The target was Dynactin subunit 1: MSLQLGSRVEVTGKNVLGTVAYLGNTSFAVGKWVGIILDEPKGKNNGLVNGKQYFECDENCGLFVKQNQLTLIDESGNRIDLSSLETSTPASKLVTPKAGSRLSR

The starting antibody Fv, numbered sequentially along each chain, was: VH: QVQLVQSGSELKKPGASVKVSCKASGYTSTSYWMHWVRQAPGQGLEWMGWITFGSGKLTYADDFKGRFVFSLDTSVSTAYLQISSLKAEDTAVYYCARFIEPRVKKGYWGQGTLVTVSS VL: DIVMTQSPLSLPVTPGEPASISCKSSQSYDEEFDPGQYLAWYLQKPGQSPQLLIYWVSKRASGVPDRFSGSGSGTDFTLKISRVEAEDVGVYYCKQHNDGIAFGQGTKLEIK

Modelled complex:
Amino acid sequence: MSLQLGSRVEVTGKNVLGTVAYLGNTSFAVGKWVGIILDEPKGKNNGLVNGKQYFECDENCGLFVKQNQLTLIDESGNRIDLSSLETSTPASKLVTPKAGSRLSR
Amino acid sequence: QVQLVQSGSELKKPGASVKVSCKASGYTSTSYWMHWVRQAPGQGLEWMGWITFGSGKLTYADDFKGRFVFSLDTSVSTAYLQISSLKAEDTAVYYCARFIEPRVKKGYWGQGTLVTVSS
Amino acid sequence: DIVMTQSPLSLPVTPGEPASISCKSSQSYDEEFDPGQYLAWYLQKPGQSPQLLIYWVSKRASGVPDRFSGSGSGTDFTLKISRVEAEDVGVYYCKQHNDGIAFGQGTKLEIK
């Protein structure tokens, strides 16, 4: 089971559930990021960060984290710890954000 | 239940101004995105831009930079679209919309406001 | 600027038959992740506001029957209706929501 848009997750240390709304690179920091729409206003943004629209949510419901800060919640409410996904195992199960993306106007 | 209720239709002459309102109700947050969409008679949907209640930040699609102004009155949960120096080609239905709320798997659209510009 | 091109623009369908609508973007997106994942489909029934059918390419909005399905990646996206019913009449729009927002020109579905 890997993250995708719509995945339900719990954010480590925030005791809050959310929904994955972004998976990929960002302009504000290197590496792959997960954008989350939190069920409560315990985040830091509304999906607009440094002028770029990554997703849309209510102010302070948006949060960007690394995958290892998340626990996946399945349909039965079972928790699946994603911190074990930091191994050097190929990222084929998670289509990672682009290096050299072709997304442009 | 979230609802977007827009002001009634308008009949205007070229050169006048119009201000369309979009009142939101049923929201638990006062900080959300609002999009504006135009549909000229017999034509498709055309995105005009967005504004956010939380910060008041906004953007306009290129074709709507100029005579089109988005604004807010957060005290009454209402977004506004003002169009100045009206032209006949501004005749259209104008919608306010919140495209997707993933937590409830719904989008919300106002009922639309017909603005007719005719001499 | 991203242009979303739908085909066909007019779609007469016999009730009970399947229908398929194509939506293609003018720009190629990276296939790993990010581009095109915010592709949505809307139905505007006669005299009504648009209503959301599909978001994030394939997710059905609340209350949308399972005869509607979305698929696609990159620049090519498809809305399918497995069995068209009379209530499905209207204009279907795709919408892209990356780096900018653009609607397709619409596909008018009619019962013939």

All structures and binding outcomes were predicted from computer models rather than measured.

## Step 1: Heavy-chain R103G

In CDR-H3, Arg103 hydrogen-bonded to the backbone of target Leu38 and lay against Asp39. R103G was expected to weaken binding greatly. No reliable bound arrangement emerged, probably because glycine offered no side chain to reach the target and loosened the loop.

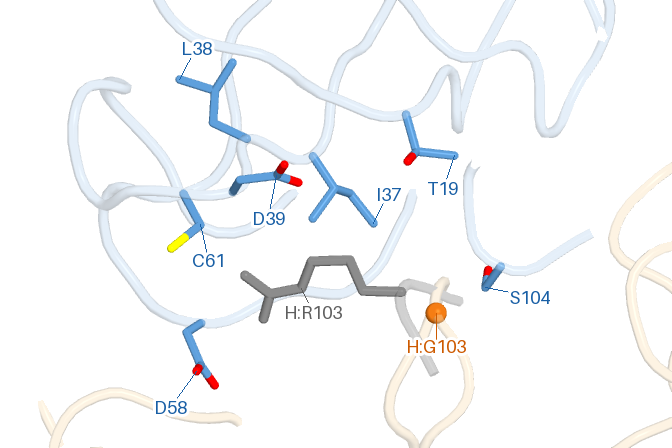
Heavy-chain R103G near target Ile37, Leu38 and Asp39, with the old side chain gray, the new one orange and target residues blue. Each close-up shows one of several predicted models, with close polar atoms joined by dashes; the text follows the consensus of the predictions, so the two can differ.

## Step 2: Heavy-chain W33Y

Trp33 in CDR-H1 rested against target Asn46, Leu48, Gln53 and Glu56, and hydrogen-bonded to the backbone of Asn46 and Cys57. The predicted verdict on W33Y was strongly destabilizing for binding. The complex could not be modelled with confidence, suggesting that tyrosine reproduced the indole's fit poorly.

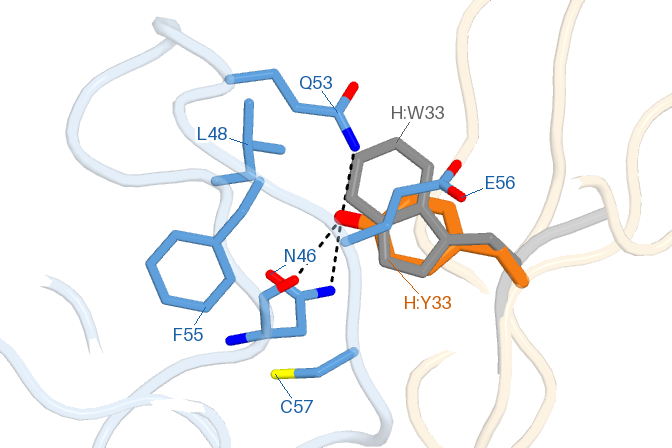
Heavy-chain W33Y with target Asn46, Leu48, Gln53, Glu56 and Cys57.

## Step 3: Light-chain Y38K

Tyr38 in CDR-L1 made a hydrogen bond to the backbone of target Ala21. The Y38K variant was predicted to outbind the parent sequence and replaced it.

Lysine kept that bond and added one to the backbone of target Tyr54, plausibly because its flexible, amine-tipped side chain could reach both carbonyls. The antibody shifted, bringing heavy-chain Lys57 onto target Leu48 while giving up contacts with target Leu5, Gly24 and Asp58.

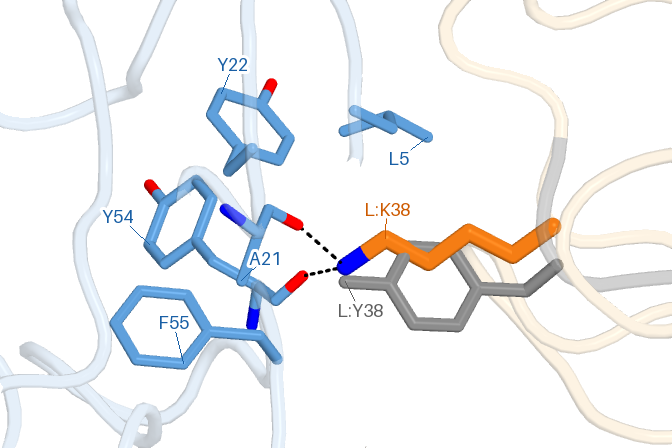
Light-chain Y38K with target Leu5, Ala21 and Tyr54.

## Step 4: Heavy-chain W33H

Trp33 still spanned the target surface from Asn46 to Cys57. W33H was expected to weaken binding severely. The modelled placement became uncertain: histidine retained a ring NH, but was probably too small to cover the same patch.

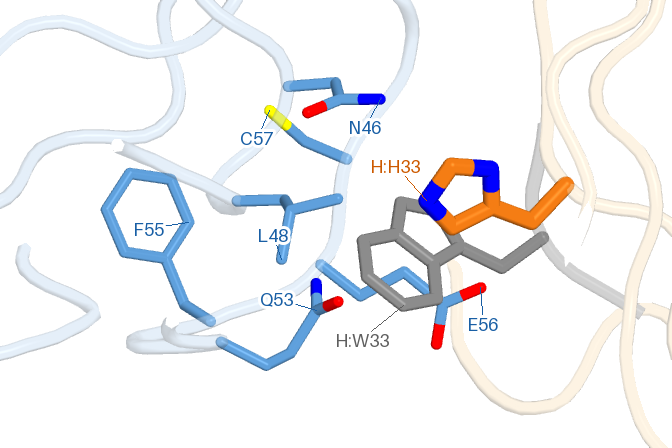
Heavy-chain W33H with target Asn46, Leu48, Gln53 and Cys57.

## Step 5: Heavy-chain S31R

Ser31 in CDR-H1 lay against target Glu59, and their backbones shared a hydrogen bond. S31R was predicted to be roughly neutral for binding and was not kept. Arginine made the same contacts without adding a salt bridge, as suited an interaction that seemed to rest on the main chain.

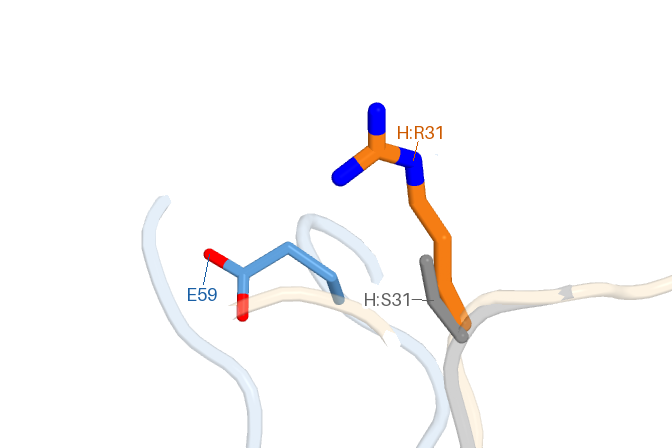
Heavy-chain S31R beside target Glu59.

## Step 6: Heavy-chain W33H + light-chain Q37N

This step paired a swap at Trp33, on the target's Asn46 and Leu48 patch, with one at CDR-L1 Gln37, which grazed target Leu5. The variant was predicted to underperform the parent sequence by a wide margin. No dependable complex formed in the model. W33H alone had done the same, so the effect of Q37N remained unknown.

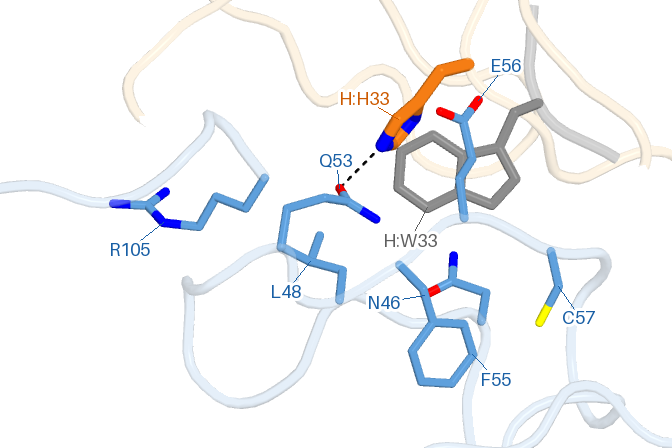
Heavy-chain W33H with target Asn46, Leu48, Glu56 and Cys57.

## Step 7: Heavy-chain K57E + light-chain K59L

Lys57 in CDR-H2 leaned on target Leu48, while Lys59 in CDR-L2 brushed target Gln4 and Leu5. Together the swaps were expected to improve binding, and both entered the parent sequence.

The antibody moved, with Glu57 still against target Leu48 and Leu59 lightly touching target Leu5 and Gly6. These similar contacts did not explain the gain, and neither swap could be credited separately.

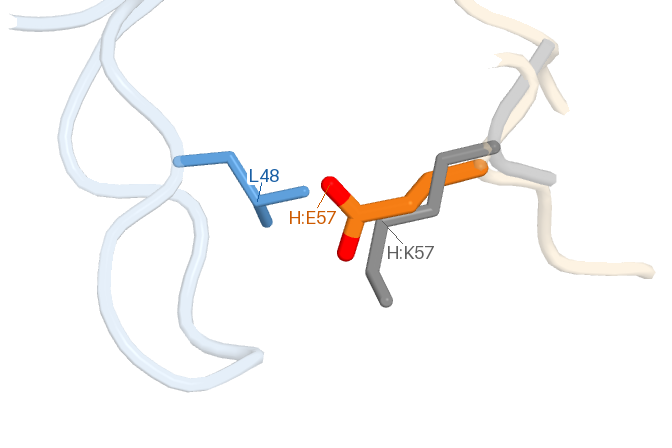
Heavy-chain K57E beside target Leu48.

## Step 8: Heavy-chain Y32F

Tyr32 in CDR-H1 only skimmed target Asp58. The computed verdict on Y32F was about neutral, and the parent sequence stood. Phenylalanine made equally faint contact, suggesting that the hydroxyl mattered little. As the antibody shifted, light-chain Phe33 met target Lys32 and heavy-chain Ser31 lost its packing against target Glu59.

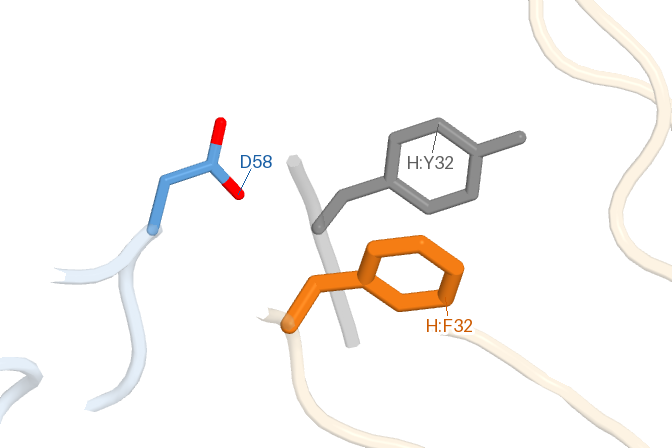
Heavy-chain Y32F beside target Asp58.

## Step 9: Heavy-chain W33S

Trp33 supplied both broad packing and bonds to the backbone of target Asn46 and Cys57. With W33S, predicted binding fell far below that of the parent sequence. No convincing complex remained, presumably because serine left most of the indole's space empty.

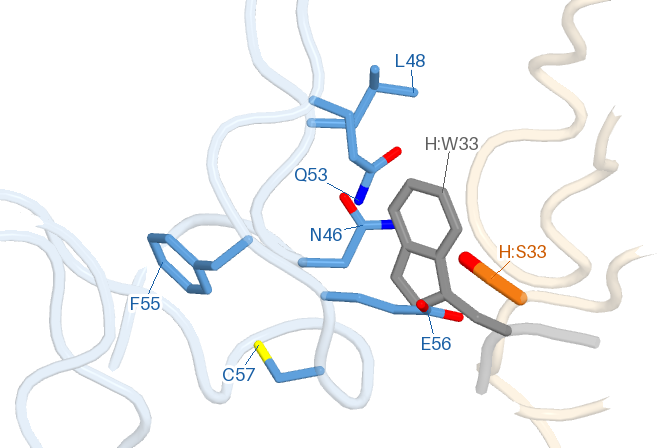
Heavy-chain W33S with target Asn46, Leu48, Gln53 and Cys57.

## Step 10: Heavy-chain P102G + light-chain P35K

Pro102 in CDR-H3 sat against target Ile37, and Pro35 in CDR-L1 against target Leu23. The pair of swaps was expected to weaken binding.

Gly102 made no lasting contact, and Lys35 lay against target Gln4. Light-chain Tyr29 and Phe33 picked up contacts around target Leu23, but heavy-chain Ser31 lost its bond to target Glu59, and heavy-chain Arg103 lost a salt bridge it had acquired with target Asp58. A more flexible CDR-H3 may have contributed, though the swaps were not separated.

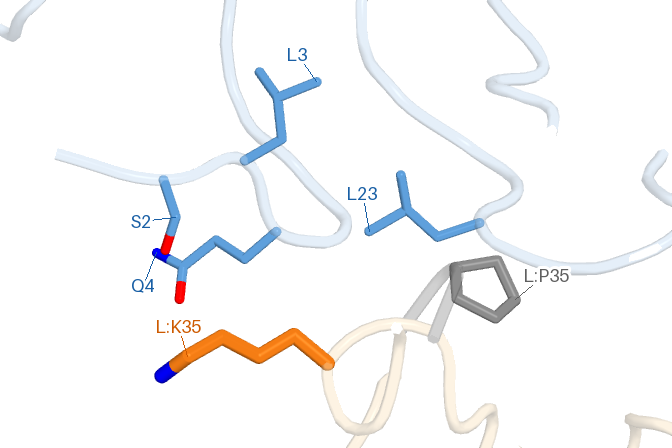
Light-chain P35K near target Gln4 and Leu23, with the old binder overlaid on the new pose.

## Step 11: Light-chain Q37V + H97Y

Gln37 made glancing contact with target Leu5, whereas His97 in CDR-L3 hydrogen-bonded to target Gln53 and Glu56. The combination was predicted to be destabilizing for binding.

Neither new residue engaged the target consistently. The antibody shifted, and light-chain Trp56 reached target Thr19 while light-chain Lys38 slipped off target Leu5. Losing histidine's hydrogen bonds was a plausible cause, but Q37V could have shared in it.

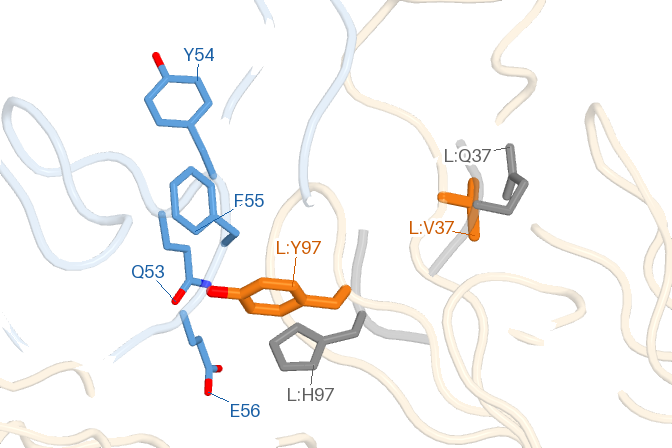
Light-chain H97Y and Q37V, shown with target Gln53, Tyr54, Phe55 and Glu56.

## Step 12: Heavy-chain T52E + light-chain L59Y

Thr52 in CDR-H2 scarcely reached target Asn46, and Leu59 sat loosely by target Leu5 and Gly6. The variant was predicted to bind far less well than the parent sequence.

Glu52 hydrogen-bonded to target Asn46, while Tyr59 lay against target Leu5 and Gly6 and bonded to the Leu5 backbone. However, the antibody moved, breaking the bonds from heavy-chain Trp33 to target Cys57 and from light-chain His97 to target Glu56. The larger side chains apparently gained peripheral contacts at the expense of central ones.

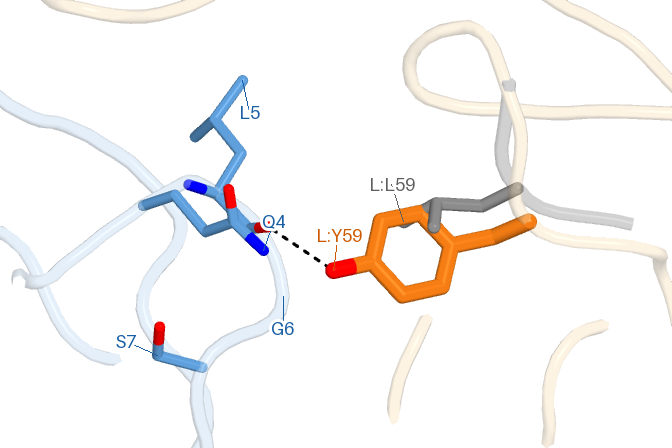
Light-chain L59Y with target Gln4, Leu5 and Gly6.

## Step 13: Light-chain P35E

Pro35 rested on target Leu23. P35E was expected to improve binding and was carried forward.

Glu35 lay against target Leu23, Gly24 and Lys32, formed a salt bridge with Lys32, and made a backbone-to-backbone hydrogen bond with Leu23. Neighboring light-chain Glu32, Phe33 and Asp34 gained contacts with target Lys32, Asn25 and Tyr22, respectively. Removing proline freed a backbone NH, but lysine had also offered one in step 10 without making this bond. The acidic side chain therefore probably helped settle the loop.

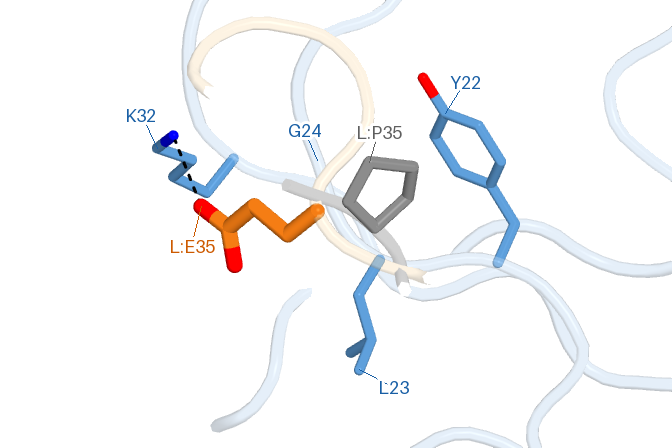
Light-chain P35E with target Tyr22, Leu23, Gly24 and Lys32.

## Step 14: Heavy-chain W33Y + light-chain H97R

Trp33 and His97 both contacted target Gln53 and Glu56, and Trp33 also covered target Leu48. The predicted verdict on the double swap was destabilizing for binding.

This time Tyr33 found a place, hydrogen-bonding to target Asn46 and Gln53, but it missed Leu48 and the Cys57 backbone bond. Arg97 traded histidine's hydrogen bonds for a salt bridge to target Glu56. Heavy-chain Arg103 also let go of target Ile37 and Asp58. The new polar contacts seemed insufficient to repay these losses.

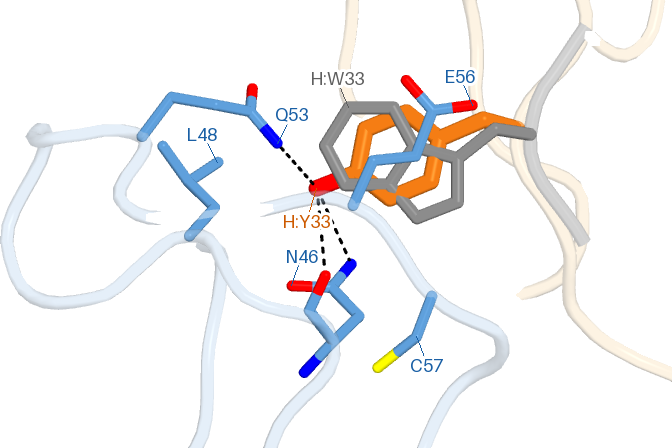
Heavy-chain W33Y with target Asn46, Leu48, Gln53 and Cys57, the old binder overlaid on the new pose.

## Step 15: Heavy-chain S31F + light-chain K38W

Ser31 bonded to target Glu59 through its backbone, while Lys38 touched target Leu5 and bridged the backbones of target Ala21 and Tyr54. The variant was predicted to fall well short of the parent sequence in binding.

Phe31 preserved serine's contacts. Trp38 kept the Ala21 bond and met target Phe55, but lost Tyr54 and Leu5. The antibody shifted, and CDR-L1 shed bonds to target Asn25 and Lys32. The bulky indole was the likelier cause, although it was not tested alone.

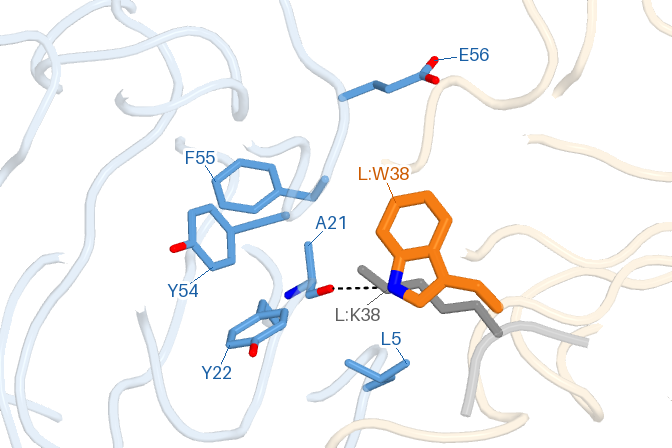
Light-chain K38W with target Leu5, Ala21, Tyr54 and Phe55.

## Step 16: Heavy-chain S29Q + R103D

Ser29 in CDR-H1 just reached target Asp58, while Arg103 formed a salt bridge with that residue and lay against target Ile37. The swaps were expected to weaken binding sharply.

Gln29 settled against target Asp58, but Asp103 found no steady partner. The antibody moved, and heavy-chain Ser31 lost its bond to target Glu59. Placing a short, acidic side chain near an acidic surface probably hurt, consistent with the cost of removing arginine in step 1.

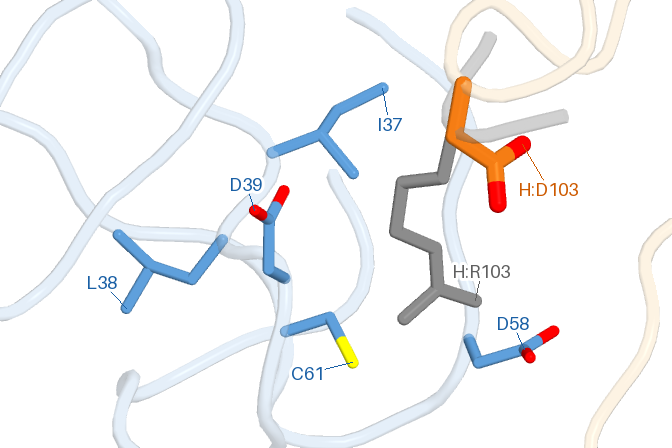
Heavy-chain R103D with target Ile37, Asp39 and Asp58.

## What the predictions favored

The best design carried heavy-chain K57E and light-chain P35E + Y38K + K59L. It had a confidently modelled interface and was predicted to bind far better than the starting antibody.

Its sequence was: VH: QVQLVQSGSELKKPGASVKVSCKASGYTSTSYWMHWVRQAPGQGLEWMGWITFGSGELTYADDFKGRFVFSLDTSVSTAYLQISSLKAEDTAVYYCARFIEPRVKKGYWGQGTLVTVSS VL: DIVMTQSPLSLPVTPGEPASISCKSSQSYDEEFDEGQKLAWYLQKPGQSPQLLIYWVSLRASGVPDRFSGSGSGTDFTLKISRVEAEDVGVYYCKQHNDGIAFGQGTKLEIK

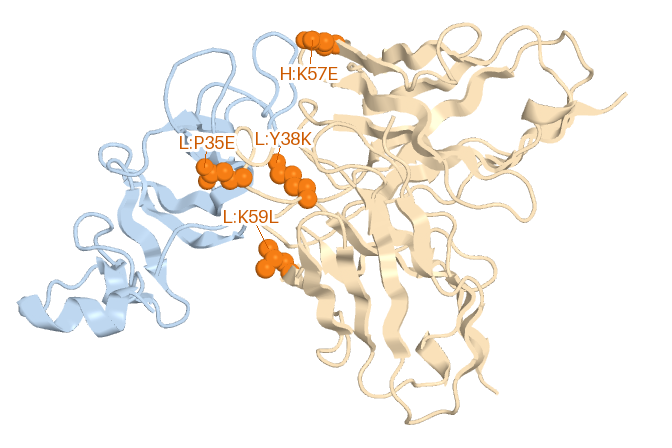
The final complex, with the target pale blue, the binder pale orange and the side chains changed from the start as orange spheres.

On the heavy chain, the predictions favored tryptophan at position 33, covering target Leu48 and bonding to the nearby backbone. They also favored arginine at 103, facing the acidic surface around target Asp58. His35 and Arg98 supplied further partners for target Glu56 and Asp58, and Pro102 met target Ile37, though none was swapped alone. Positions 31 and 32 tolerated arginine and phenylalanine without gain.

On the light chain, the models preferred a slender, flexible hydrogen-bond donor at position 38, between the backbones of target Ala21 and Tyr54, and glutamate at 35, beside target Leu23 and Lys32. Both variants that replaced His97, a partner of target Gln53 and Glu56, fared worse, although each included another swap. Heavy-chain Glu57 and light-chain Leu59 were supported only as a pair.

The predictions argued against shrinking heavy-chain Trp33, removing the long basic side chain of heavy-chain Arg103, or adding bulk at the rim that disturbed the central hydrogen bonds to target Glu56 and Cys57.